# Side-chain mutations in a nanobody against a bacterial CMP/dCMP deaminase

The target is a bacterial zinc-binding CMP/dCMP deaminase, possibly one domain of a larger protein.

Target sequence: MDNIIFMLAALAQSRKALPECLPNPPVGCVNVDVQEIVAQGYTQVPGKHHAEADALKRIQGKGFNFLKMYVTLEPCSFHGRTPACALAIAEDCRIHEIYVSILDPDPRNNGQGLDILRKAGKTVYVGLCANEVNTFLNQYLLR

The site is formed mostly by loops, including a proline-rich stretch at target residues 22–25, and extends to the C-terminus. The binder is a 113-residue nanobody (VHH), numbered sequentially rather than by an antibody scheme.

Starting nanobody: QVQLQESGGGLVQAGGSLRLSCAASGNTYSIKDLGWYRQAPGKEREFVAAILGIDRTYYADSVKGRFTISRDNAKNTVYLQMNSLKPEDTAVYYCASGYDDYWGQGTQVTVSS

Folding the sequences together gives this model.
Amino acid sequence: MDNIIFMLAALAQSRKALPECLPNPPVGCVNVDVQEIVAQGYTQVPGKHHAEADALKRIQGKGFNFLKMYVTLEPCSFHGRTPACALAIAEDCRIHEIYVSILDPDPRNNGQGLDILRKAGKTVYVGLCANEVNTFLNQYLLR
Amino acid sequence: QVQLQESGGGLVQAGGSLRLSCAASGNTYSIKDLGWYRQAPGKEREFVAAILGIDRTYYADSVKGRFTISRDNAKNTVYLQMNSLKPEDTAVYYCASGYDDYWGQGTQVTVSS
């Protein structure tokens, strides 16, 4: 129940990304300490923060022992002009569990973000609220 | 890597039209989702239009009905047809590829009153 509430909060954040995130998909992210949302983020304009990086920026310099991250789309695994979010999450010692709603079907990612997180020792869950998230997100994904 | 190059800018009177082009080379998969942004002097870069996949198009409210985004896959080129231009449309126009965040170098559009 609580996991669903937090993923739906991430979905609500993702709606704020439009239209300025385009052509990047509108993604939302929340970071949770115990049962409290301590940071929220969503996809910024191209060249600025993706949702995960936006949420991480909001807690820069703050100490947490065990964060759960909820993100509507698989964190990106590749570099363009913006560093890969999966690498940033993997290197953040505060984040231990990541809930991902939708696997990114873009062939440039397509599971590689999850691989990075799992290899870094993070616990990753996939599929939370997939139907609700897909209803909004699917039209913006590259297949 | 994708390389993006804008062209077609220039000086035009209010009410006139211009067609901008964004030519892409390199990894053609990265150019399936392209957008146009603009930046006027002293202002932040703002969204103008995007084309996703085959033909899904999106427009900022300020340009809807006046601008049309389209793609010619044979030439790996995205166009922005700008009609009924206003002085407020004066800006450097940039194209951007999605996901990998490549930007073109920009093309100047100046609309005189």

All structures and binding effects here are computed and would need testing by experiment. Each design is compared with the parent, the best design up to that point. Mutations are always in the nanobody.

## 1. Y29D

Y29, in CDR1, rests against target P107, R108 and L142. With aspartate in its place, predicted binding is essentially unchanged, and the parent is kept. D29 makes no persistent contact, which suggests that the ring contributes little in this background.

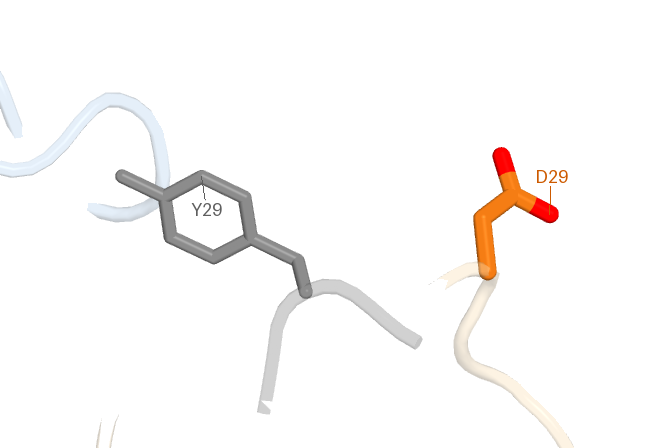
Y29D with the old binder superposed on the new pose, the old side chain gray and the new one orange; target residues, blue in the close-ups, are too distant to appear here. In every panel, a dashed line is a polar contact in that particular model; a bond that most other predictions lack is treated as absent in the text.

## 2. G98A

G98, in CDR3, only grazes target P23, N24 and R108. The modelled interface improves with alanine, and this design becomes the parent. A98 sits against target P23. Nanobody K32 gains a hydrogen bond to the target R143 backbone and Y99 reaches target H50 and L142, while D100 loses its backbone pairing with target R81. The methyl group probably fills a small space beside the proline and may also stiffen the loop.

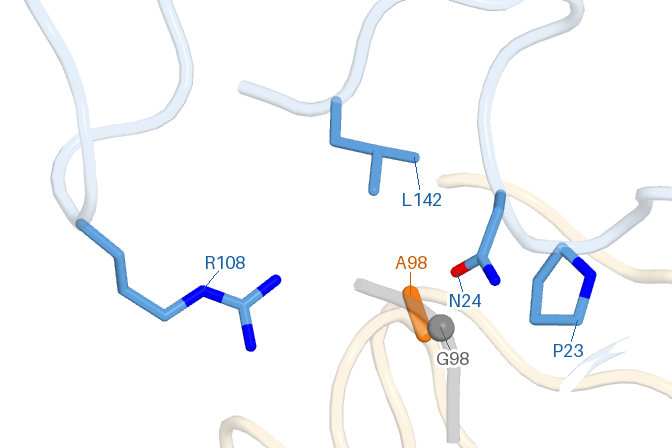
G98A with target P23, N24, R108 and L142.

## 3. D33N, L34R and G35R

In CDR1, D33 lies against target L142, while L34 and G35 brush target P23. The triple mutant is predicted to bind far worse and is discarded. No reliable complex is obtained. Two long, charged side chains may be hard to accommodate near the nonpolar proline, but the individual effects cannot be separated.

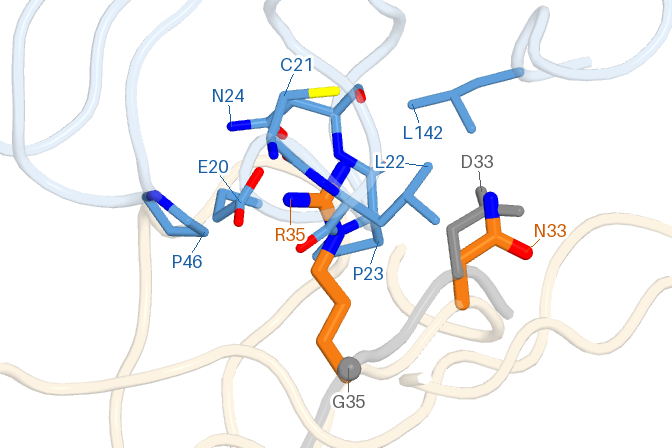
G35R and D33N superposed on the parent's pose, near target residues 20–24, P46 and L142.

## 4. Y99R

Y99, in CDR3, contacts target P25, H50, F78, R108 and L142, and its backbone hydrogen-bonds to target N24. The arginine variant scores about level with the parent, which is retained. R99 keeps the N24 bond and the P25 and F78 contacts, and forms salt bridges with target D104 and D106. Charge pairing appears to offset the loss of the ring's broader packing.

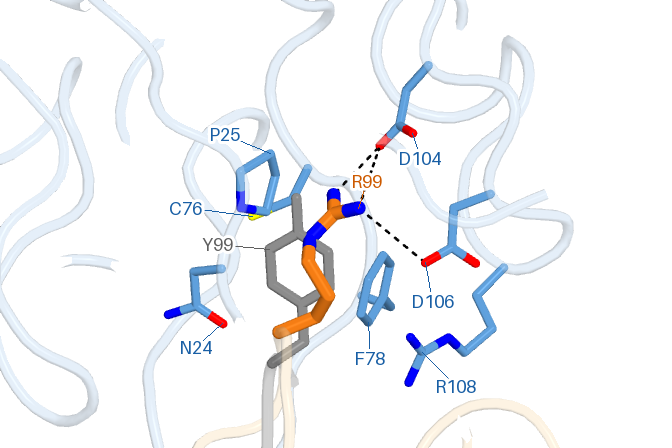
Y99R with target N24, P25, F78, D104, D106 and R108.

## 5. K32Q, L34Y and A98E

In CDR1, K32 hydrogen-bonds to the target R143 backbone and L34 skims target P23, against which A98 of CDR3 packs. Together the mutations are predicted to weaken binding, and none is kept. Q32 loses the hydrogen bond, and Y34 remains marginal. E98 touches target P23 and P25 but brings negative charge close to target D106. Either the repulsion or the lost bond could contribute.

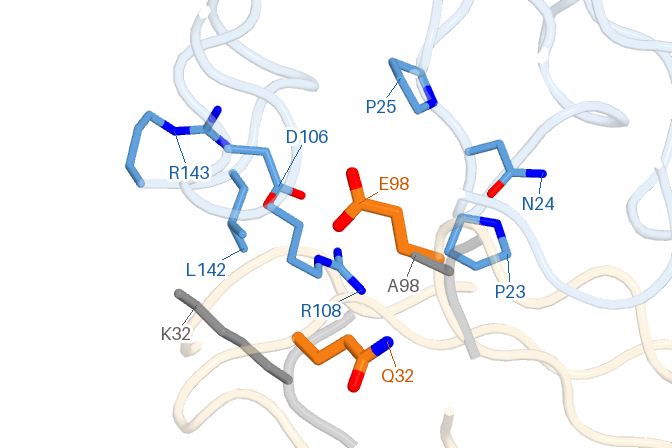
A98E and K32Q with target P23, P25, D106, R108, L142 and R143.

## 6. G35F, Y58K and D101Y

G35 lies at the edge of target P23. Y58, in CDR2, covers target L22 and Y140 and bonds to the Q139 backbone. D101, in CDR3, contacts target G47 and hydrogen-bonds to target R81 and T82. Predicted binding is much weaker, so the parent stands. With no dependable pose, the cause is uncertain: added bulk at 35, loss of the ring at 58 and disrupted polar contacts at 101 are all plausible.

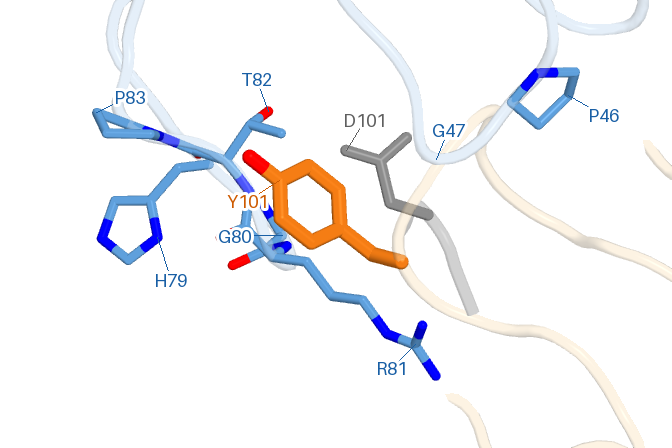
D101Y superposed on the parent's pose, beside target P46, G47 and residues 79–83.

## 7. G53R

G53, in CDR2, has no lasting contact with the target. On its mutation to arginine the modelled interface deteriorates, and the parent is unchanged. R53 hydrogen-bonds to the target R143 backbone, while nanobody K32 loses its bond to that residue and Y99 leaves target H50. The arginine seems to replace an existing interaction rather than add one, although this does not fully explain the decline.

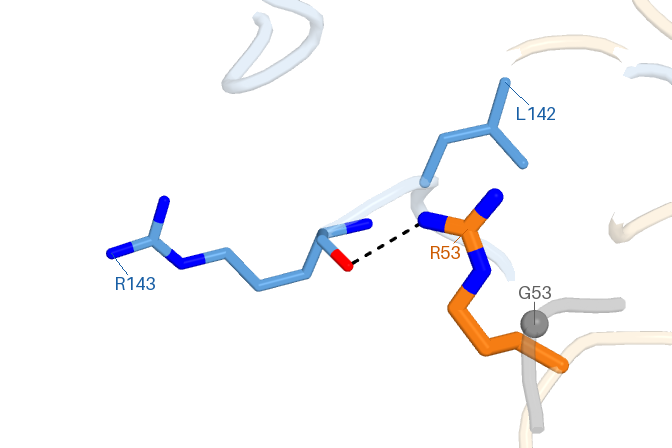
G53R with target L142 and R143.

## 8. A98Q

A98 rests on target P23. The glutamine variant scores below the parent and is set aside. Q98 bonds to the target P23 backbone and touches P23, P25 and L142, but nanobody K32 loses its bond to target R143 and Y99 loses target L142. The longer side chain probably displaces its neighbours, at a cost that its own contacts do not repay.

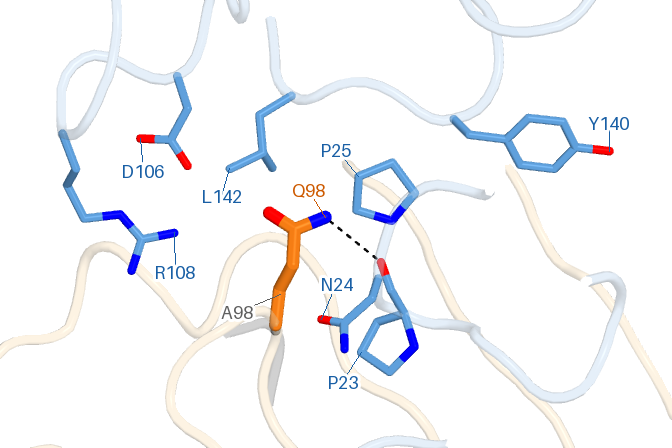
A98Q with target P23, N24, P25, Y140 and L142.

## 9. L52M, A98S and D101R

L52, in CDR2, lies against target P23 and Y140. A98 also meets P23, and D101 contacts target G47, R81 and T82. This design scores far below the parent and is dropped. Its placement on the target is uncertain. Reversing the charge at 101 near target R81 is a plausible cause, though the other two mutations also alter nonpolar contacts with the proline.

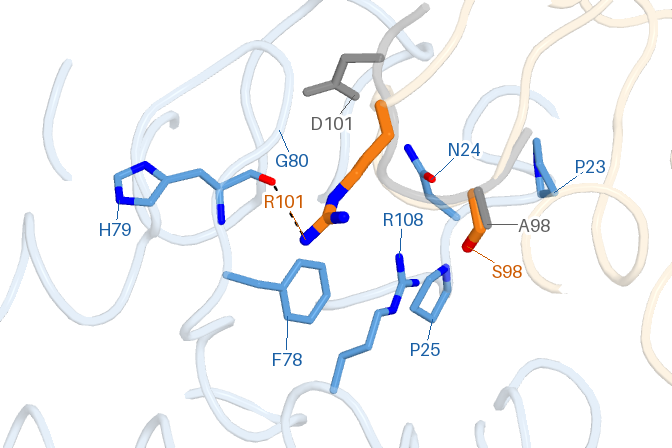
D101R and A98S with target P23, N24, P25, residues 78–80 and R108.

## 10. D33N, G53R and Y99R

D33 touches target L142, G53 makes no stable contact, and Y99 spans target P25, H50, F78, R108 and L142. The combination is predicted to bind better, and all three mutations pass into the new parent. N33 adds a hydrogen bond to the target Y140 backbone. R53 bonds to the backbone of target N138 and L141 and lies against R143 despite their like charges, while nanobody K32 loses its R143 bond. R99 again pairs with target D104 and D106.

Alone, G53R was unfavorable and Y99R neutral, so the gain seems to depend on D33N or on the combination. Asparagine can donate a hydrogen bond to a backbone carbonyl, which charged aspartate cannot, and it may help R53 settle differently.

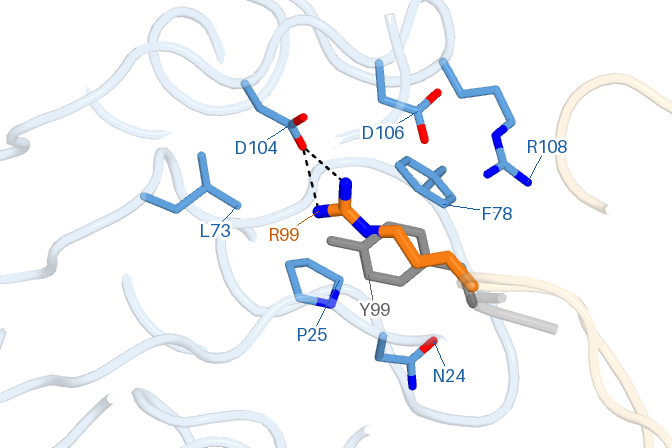
Y99R with target N24, P25, L73, F78, D104, D106 and R108.

## 11. G35E

G35 makes only glancing contact with target P23. Glutamate here is predicted to weaken binding sharply, and the parent is retained. No trustworthy pose emerges. This single mutation shows that position 35 is sensitive, probably because there is little room for a side chain so close to the proline.

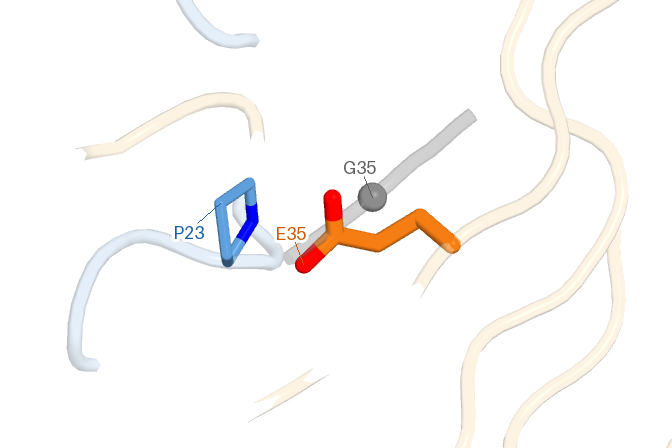
G35E with target P23.

## 12. A50Q, L52Y and Y102L

In CDR2, A50 contacts target L22 and L52 contacts target Y140; Y102, in CDR3, just reaches target R81. The modelled interface deteriorates severely, and the mutations are not kept. The complex cannot be placed with confidence. Enlarging both CDR2 residues may crowd a close-fitting hydrophobic patch, though an effect of Y102L cannot be excluded.

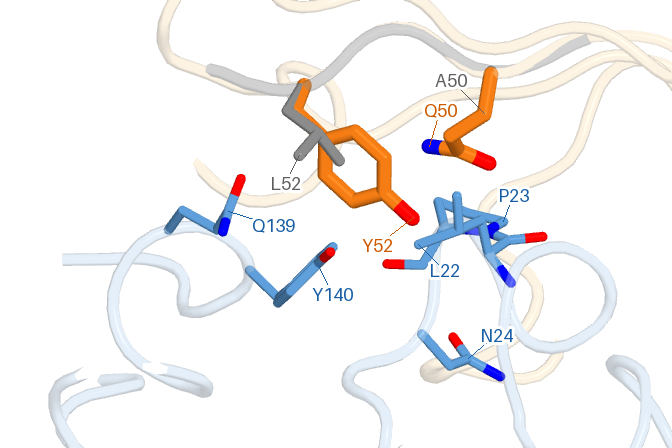
L52Y and A50Q superposed on the parent's pose, with target L22, P23, N24, Q139 and Y140.

## 13. G35D, I54L and A98V

G35 borders target P23, and I54, in CDR2, touches target Q139. A98 now contacts target P23 and L142, with a backbone bond to target R108. The design is predicted to bind much worse, leaving the parent in place. Again there is no reliable pose. G35D is the leading suspect because it resembles G35E, but a branched valine at 98 could also crowd the proline.

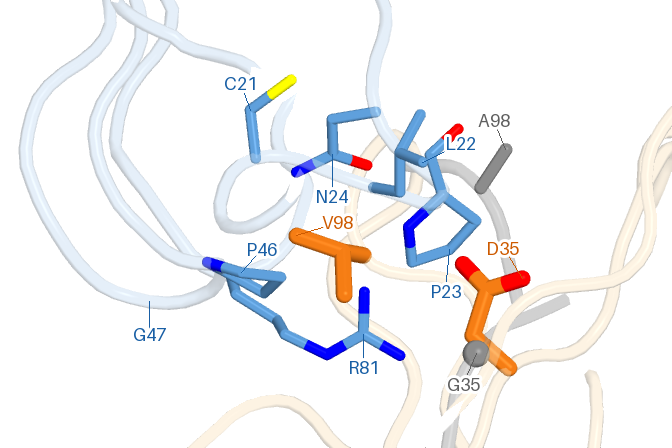
A98V and G35D superposed on the parent's pose, near target residues 21–24, P46, G47 and R81.

## 14. Y29F, L34M and Y58F

Y29 lies against target P107, L142 and R143 and bonds to the R143 backbone. L34 grazes target P23. Y58 covers target P19, L22 and Y140 and hydrogen-bonds to Y140. Predicted binding is stronger, and this design becomes the parent. Both phenylalanines keep the packing without the hydrogen bonds, and M34 stays peripheral. Nanobody K32 regains its bond to target R143, and A96 meets target P23. Plain rings may suit these largely nonpolar surfaces, but no single mutation can be credited.

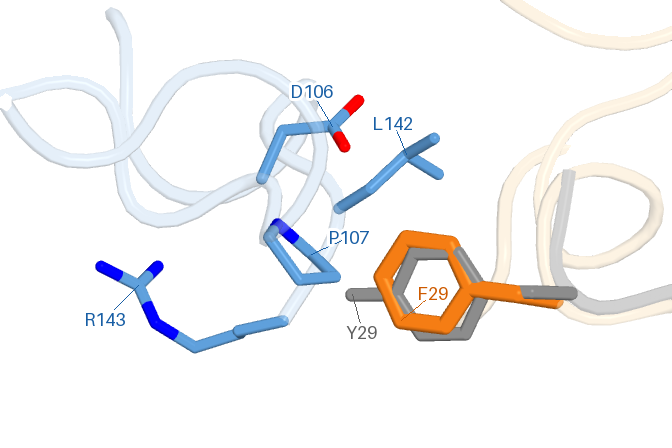
Y29F with target D106, P107, L142 and R143.

## 15. N33R, F58Y and R99Y

N33 bonds to the target Y140 backbone and touches L142, F58 covers target P19, L22 and Y140, and R99 pairs with target D104 and D106. This design scores well below the parent, a large drop, and is discarded. R33 trades its predecessor's contacts for a salt bridge to target D106, close to the like-charged R108. Y58 bonds to target Q139 but loses P19, and Y99 bonds to target D104 without salt bridges. Nanobody K32 loses its R143 bond. Both tyrosines were tolerated in earlier parents, which points toward N33R without isolating it.

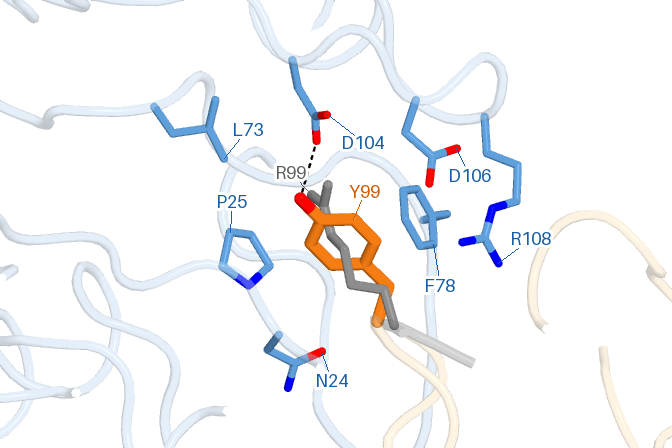
R99Y with target N24, P25, L73, F78, D104, D106 and R108.

## What the predictions favor

Design 14 is the best overall. It carries Y29F, D33N, L34M, G53R, Y58F, G98A and Y99R, has a confidently modelled interface, and is predicted to bind far better than the starting nanobody.

Final nanobody: QVQLQESGGGLVQAGGSLRLSCAASGNTFSIKNMGWYRQAPGKEREFVAAILRIDRTFYADSVKGRFTISRDNAKNTVYLQMNSLKPEDTAVYYCASARDDYWGQGTQVTVSS

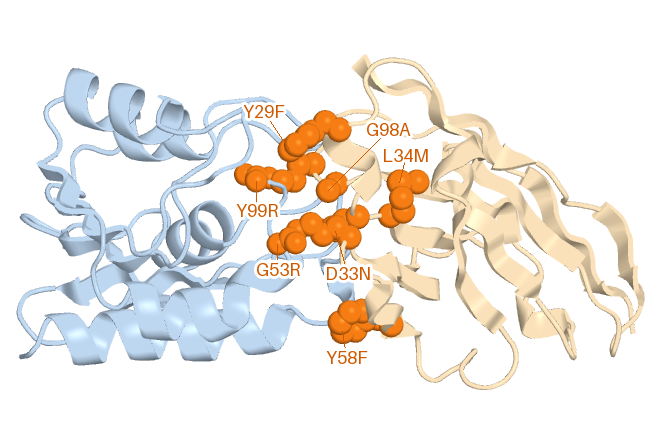
The final complex, with the target pale blue, the nanobody pale orange and the mutated side chains as orange spheres.

The predictions favor a close, largely nonpolar fit around target P19, L22, P23 and Y140, supplied by nanobody F47, A50, L52, F58 and A98. Framework Y37 bonds to the backbone of target E20 and L22, and W103 rests on target P46. At position 98, alanine is preferred to both glycine and glutamine.

Target D104 and D106 suit arginine at 99, although tyrosine does about as well in the single comparison. Nanobody D100 pairs with target R108 and with the R81 backbone. The target's C-terminal backbone takes hydrogen bonds from K32, N33 and R53, with R53 favored only in combination. A ring at 29 covers target P107 and L142, though it was dispensable early on.

The main thing to avoid is replacing G35: every design that does so is predicted to bind far worse. Long side chains at 98 are also disfavored. Arginine at 33, larger residues at 50 and 52, lysine at 58 and bulky replacements for D101 warrant caution, although each appears only alongside other mutations.